Q: The target is a DUF1491 family protein from Alphaproteobacteria, possibly one domain of it: MVGRKDLSQRGSVTGKKTVGVPIFNLMSRLTTTMLVAGVMAEANQERVTMVLEHRGDNDRGAILVKLENSDGMMRVEARHHDPDKGAVWAAIHQDDWIESHVATGLVEKQMRYDADCWVVAIETSRGTNPFAQYDRDHI

The starting binder is a nanobody: EVQLVESGGGLVQAGGSLRLSCVASGIIISNHTMAWYRQPPGNERDWVATILGRITLYADSVKGRFTVSRDNAKNTLYLQMNSLEPEDTATYYCWDDNNRIWGQGTLVTVSS

With each chain numbered sequentially, how does it sit?

A: In CDR2, the binder's T50 hydrogen-bonds to target H80, while R54, I55 and L57 lie against neighboring strands, a loop and a helix. In CDR3, D97 hydrogen-bonds to target H81. Framework residues Y37, R45, W95 and W102, with W95 at the start of CDR3, meet the target's D82–D84 stretch. All structures and outcomes here are computed, with no experiments behind them.

Q: Binder N31, in CDR1, has no steady target contact. If N31K were made, would you call the result a stronger or weaker binder?

A: Weaker, by prediction. The variant cannot be placed confidently, and the contacts do not explain why.

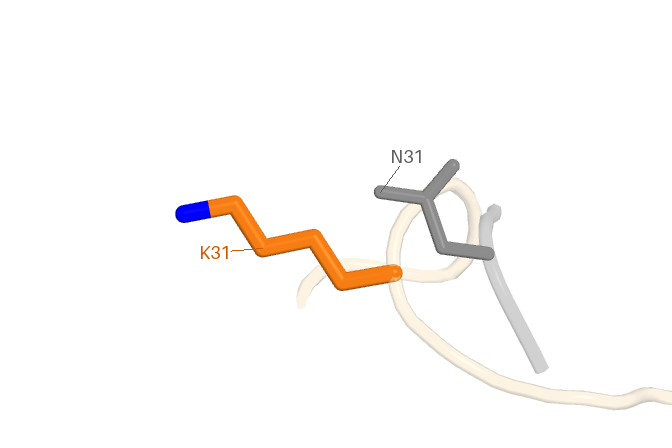
N31K, with no target residue close enough to draw; close-ups show old side chains in gray, new ones in orange and target residues in blue. These views use one predicted model apiece and draw its polar contacts as dashes; the text follows the consensus of the predictions, so the two can differ.

Q: Binder T50 rests against and hydrogen-bonds to target H80, while N98 in CDR3 has no steady partner. Which direction does predicted affinity move with T50V+N98I?

A: Downward, with no reliable pose. Valine keeps threonine's shape but lacks its hydroxyl, which may matter, though N98I could also contribute.

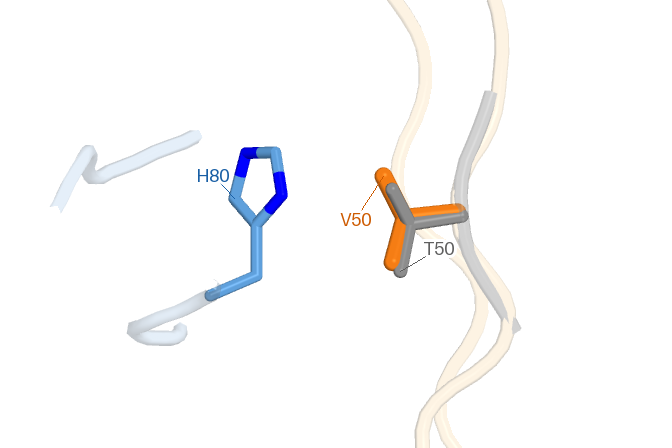
T50V beside target H80, laid onto the earlier pose.

Q: Binder I55 nestles against target L64, I92 and Q110. Is I55H likely to hurt the interaction?

A: Yes, the prediction is much worse, and the pose becomes uncertain. A polar ring probably suits this largely greasy patch poorly.

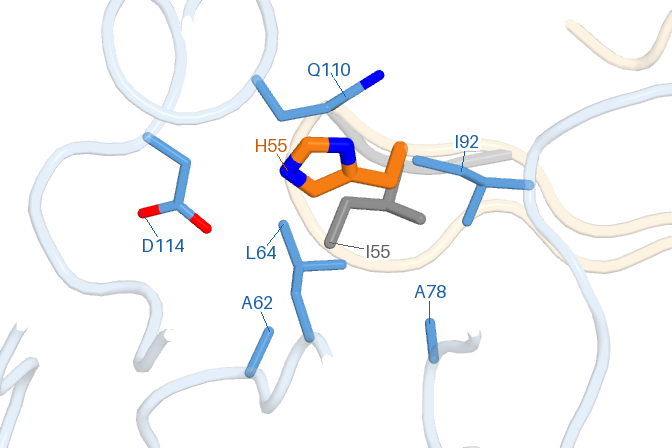
I55H near target L64, I92 and Q110, laid onto the earlier pose.

Q: In CDR2, L52 grazes target A62 and R79, and Y58 makes no steady contact. For predicted binding, is L52Y+Y58E an upgrade or a downgrade?

A: A large downgrade, without a dependable pose. Tyrosine may be too bulky at 52, but the two substitutions cannot be separated.

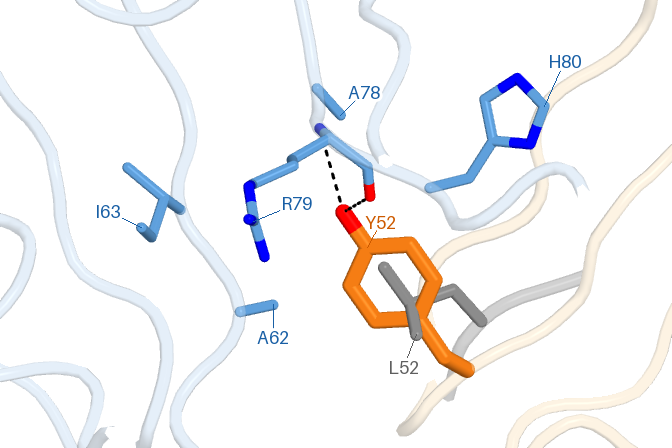
L52Y near target A62, A78, R79 and H80.

Q: Binder R54 leans on target Y113. Would R54Q give a stronger or weaker binder?

A: Neither; it is predicted to be comparable. Q54 touches target K109 and Y113 and forms a backbone hydrogen bond with Q110, while binder T50 loses its packing against H80. Arginine's charge seems dispensable here. The starting design remains the running best.

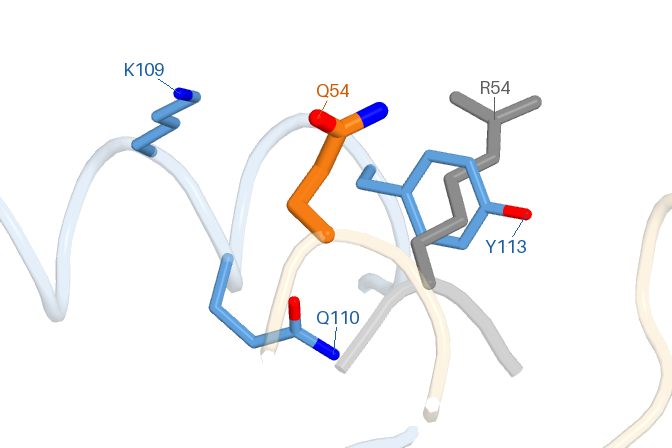
R54Q with target K109, Q110 and Y113.

Q: In CDR3, N98 has no steady partner, and R100 sits near the like-charged target R29. Which way does predicted affinity move with N98K+R100Y?

A: Downward, and no trustworthy pose emerges. Removing a possible repulsion is not enough in this pair, and the contacts do not show which substitution is responsible.

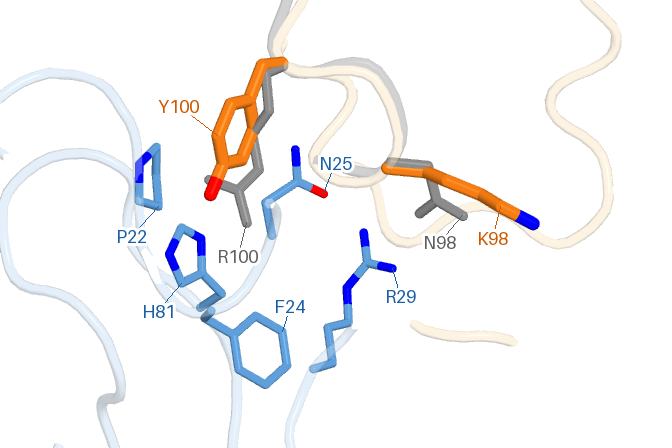
N98K+R100Y near target F24, N25, R29 and H81, laid onto the earlier pose.

Q: Binder L57 lies across target A78, H80, A90 and I92. Is L57T likely to hurt?

A: Yes, predicted binding falls and the placement is uncertain. Threonine is shorter and more polar, so it probably covers this hydrophobic surface less well.

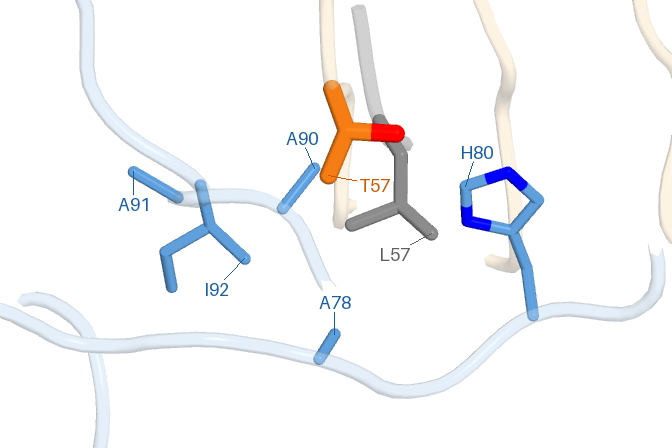
L57T with target A78, H80, A90 and I92.

Q: Neither G53 in CDR2 nor N98 in CDR3 has a steady target contact. Is G53K+N98D an upgrade or a downgrade?

A: A large predicted upgrade, and it becomes the running best. The pose shifts, and K53 forms a salt bridge with target D114, while D98 has no steady partner in this model. The new charge pair is a plausible cause, but neither substitution is tested alone.

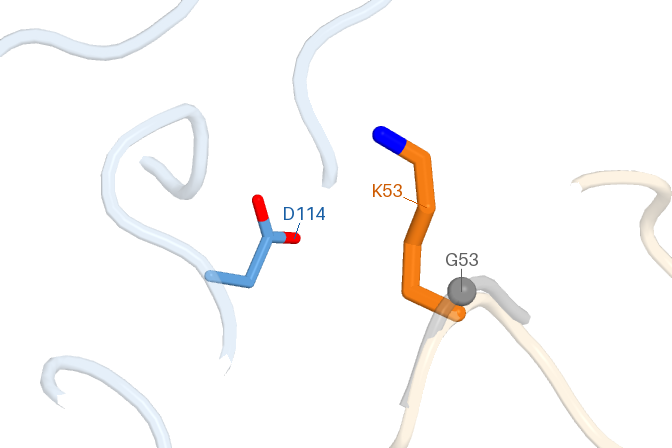
G53K with target D114.

Q: On that new background, R54 still leans on target Y113. Would R54T make a stronger or weaker binder?

A: Stronger, by prediction. T54 keeps the Y113 contact and hydrogen-bonds to target Q110. A compact hydroxyl side chain seems well suited to this helix face. The running best now carries G53K+R54T+N98D.

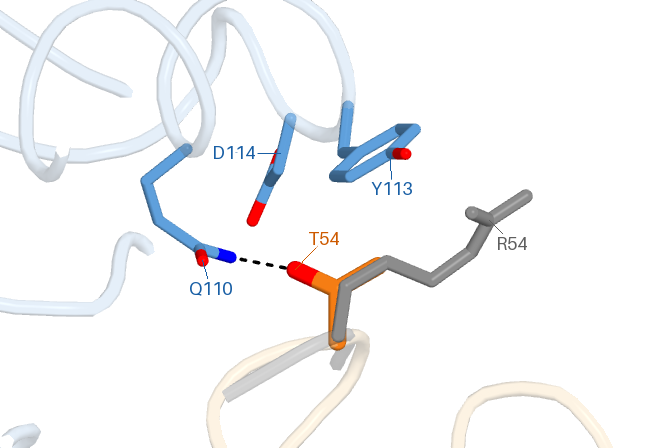
R54T with target Q110, Y113 and D114.

Q: Binder T50 still touches and hydrogen-bonds to target H80. Where does predicted affinity go with T50L?

A: Sharply downward, with no convincing pose. Leucine adds bulk and cannot make that side-chain bond. Both replacements tried here lack the hydroxyl, which suggests it matters.

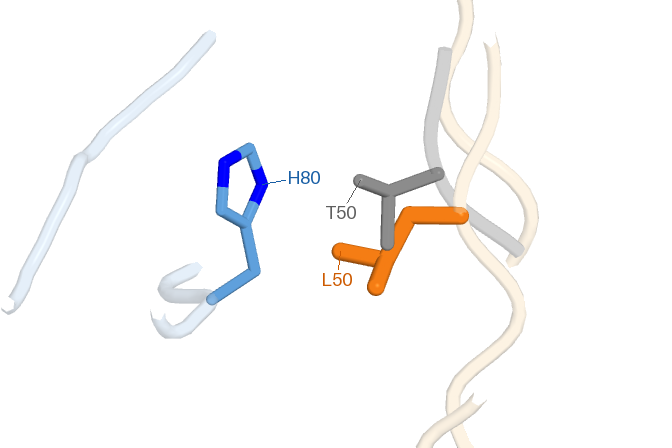
T50L beside target H80.

Q: Binder L57 still covers target A78, H80, A90 and I92. Is L57S likely to hurt?

A: Yes, severely, according to the prediction, and the binder finds no reliable placement. As with threonine, a small polar side chain probably leaves the patch poorly covered.

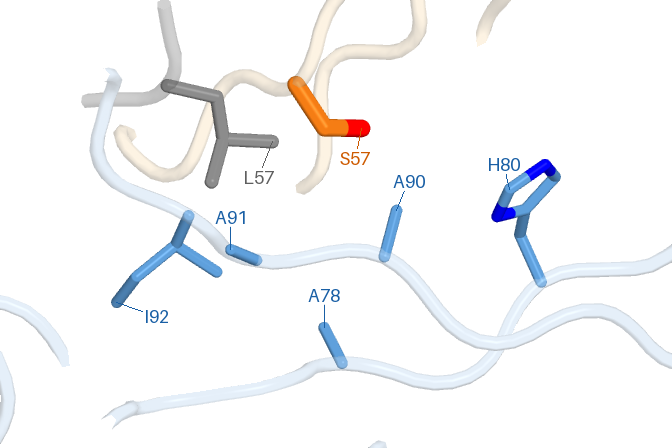
L57S with target A78, H80, A90 and I92.

Q: Binder T54 hydrogen-bonds to target Q110 and touches Y113. Is T54E an upgrade or a downgrade?

A: A large predicted downgrade. E54 keeps Y113 but loses the Q110 bond. Binder I55 also leaves target L64, though binder G64 gains a backbone hydrogen bond with Q94. Since the similarly shaped glutamine was tolerated earlier, negative charge near target D114 may be the trouble.

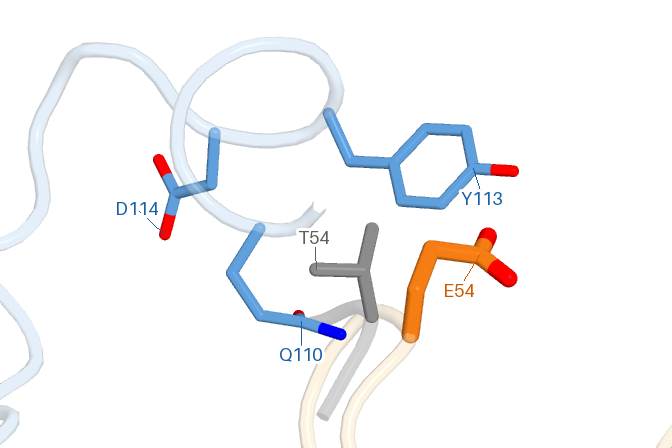
T54E with target Q110, Y113 and D114.

Q: Binder N31 has no steady contact, and I55 now touches target L64 and Q110. Would N31V+I55V be stronger or weaker?

A: Weaker, in the prediction. V31 has no steady contact either, and V55 keeps Q110 but loses L64. Valine may be too short to reach, although an effect of N31V cannot be excluded.

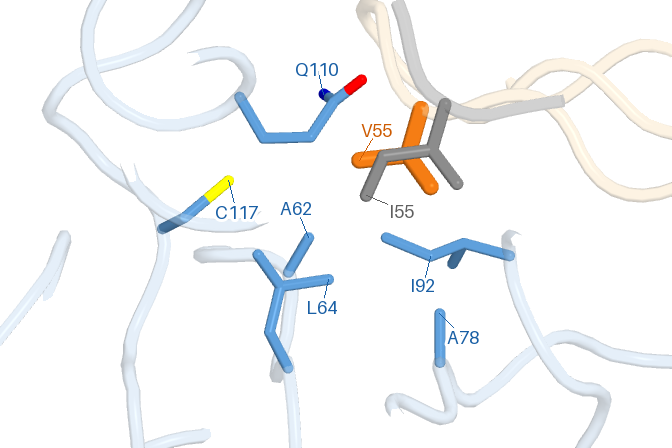
I55V with target L64, I92 and Q110.

Q: Binder K53 lies against target D114 in a salt bridge, and R100 now just brushes H81. Which direction does predicted affinity move with K53G+R100K?

A: Steeply downward. G53 only skims target Q110 and Y113, and K100 still brushes H81. Binder K63 and D97 lose their hydrogen bonds to the H93 backbone and to H81. Binder T54 gains contact with K109 and a backbone bond with Q110, and G64 gains one with Q94, evidently without compensating. This supports a role for the salt bridge, though R100K clouds the comparison.

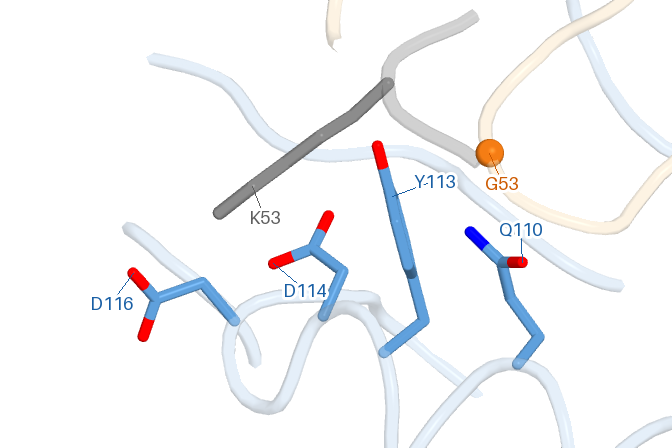
K53G with target Q110, Y113, D114 and D116.

Q: Binder T54 engages target Q110 and Y113, and L57 covers A78, H80, A90 and I92. Is T54L+L57F likely to hurt?

A: Yes, a large loss is predicted, with an uncertain pose. Leucine gives up the hydroxyl at 54 and phenylalanine may crowd the surface under 57; either could be responsible.

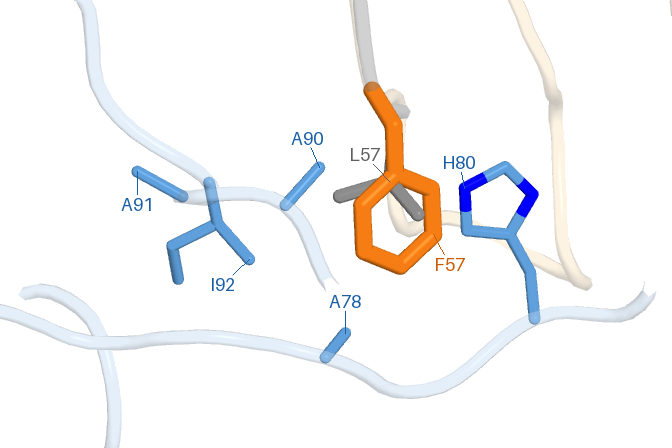
L57F with target A78, H80, A90 and I92, laid onto the earlier pose.

Q: Binder L52 lightly touches target A62, A78, R79 and H80. Is L52F an upgrade or a downgrade?

A: A large predicted downgrade, with no dependable placement. Together with the earlier tyrosine variant, this suggests that light contact need not mean room for a ring.

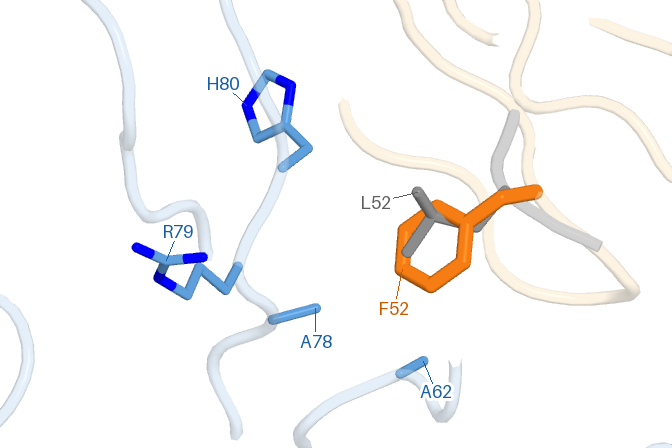
L52F with target A62, A78, R79 and H80, laid onto the earlier pose.

Q: Binder L57 covers the same patch, and in the running best D98 forms a salt bridge with target R60. Would L57F+D98W be stronger or weaker?

A: Far weaker, by prediction, and the pose is unresolved. Tryptophan cannot keep the salt bridge. Both phenylalanine variants at 57 fare badly, which hints at crowding, but each carries another substitution.

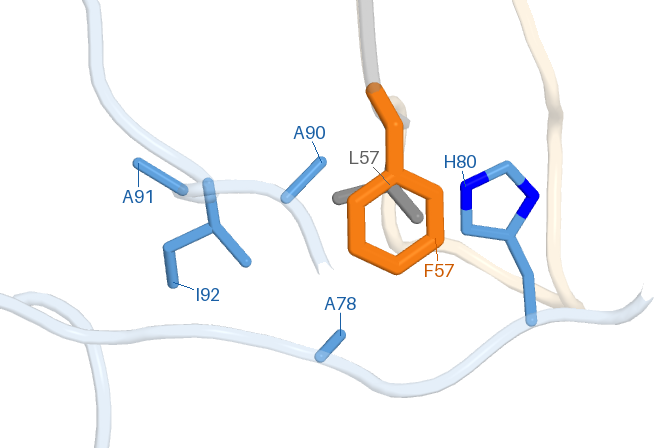
L57F near target A78, H80, A90 and I92, laid onto the earlier pose.

Q: Which design is best overall?

A: G53K+R54T+N98D, predicted to be far better than the start and to have a confident interface: EVQLVESGGGLVQAGGSLRLSCVASGIIISNHTMAWYRQPPGNERDWVATILKTITLYADSVKGRFTVSRDNAKNTLYLQMNSLEPEDTATYYCWDDDNRIWGQGTLVTVSS

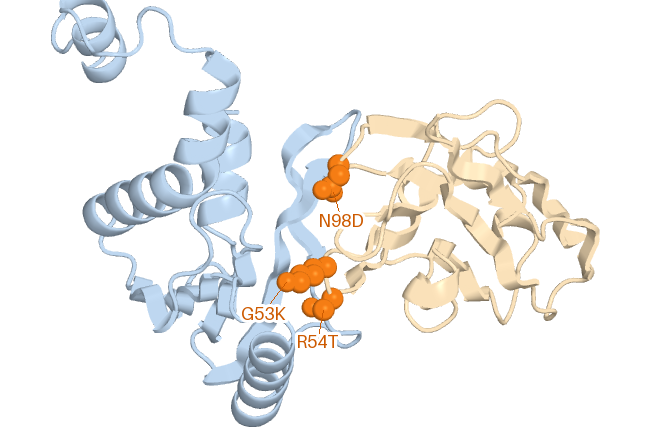
The final complex, with the target pale blue, the binder pale orange and side chains that differ from the start as orange spheres.

Q: What does this target want from a binder?

A: The predictions favor a CDR2 with closely fitted aliphatic side chains: leucine at 57 over target A78, H80, A90 and I92, isoleucine at 55 against L64, and leucine at 52. They favor threonines at 50 and 54, hydrogen-bonding to target H80 and Q110. The best design also pairs binder K53 with target D114 and D98 with R60, though their separate contributions are unresolved.

Around these, binder Y37, R45 and D97 bond to target D82, D84 and H81, and K63 to the H93 backbone. Binder W47 lies against H80 and A90, and W95 and W102 against P83. These positions are never varied, so their importance is only inferred.

The predictions disfavor aromatic rings at 52 and 55, and possibly 57, along with small polar residues at 57, hydrophobic replacements at 50 and glutamate at 54.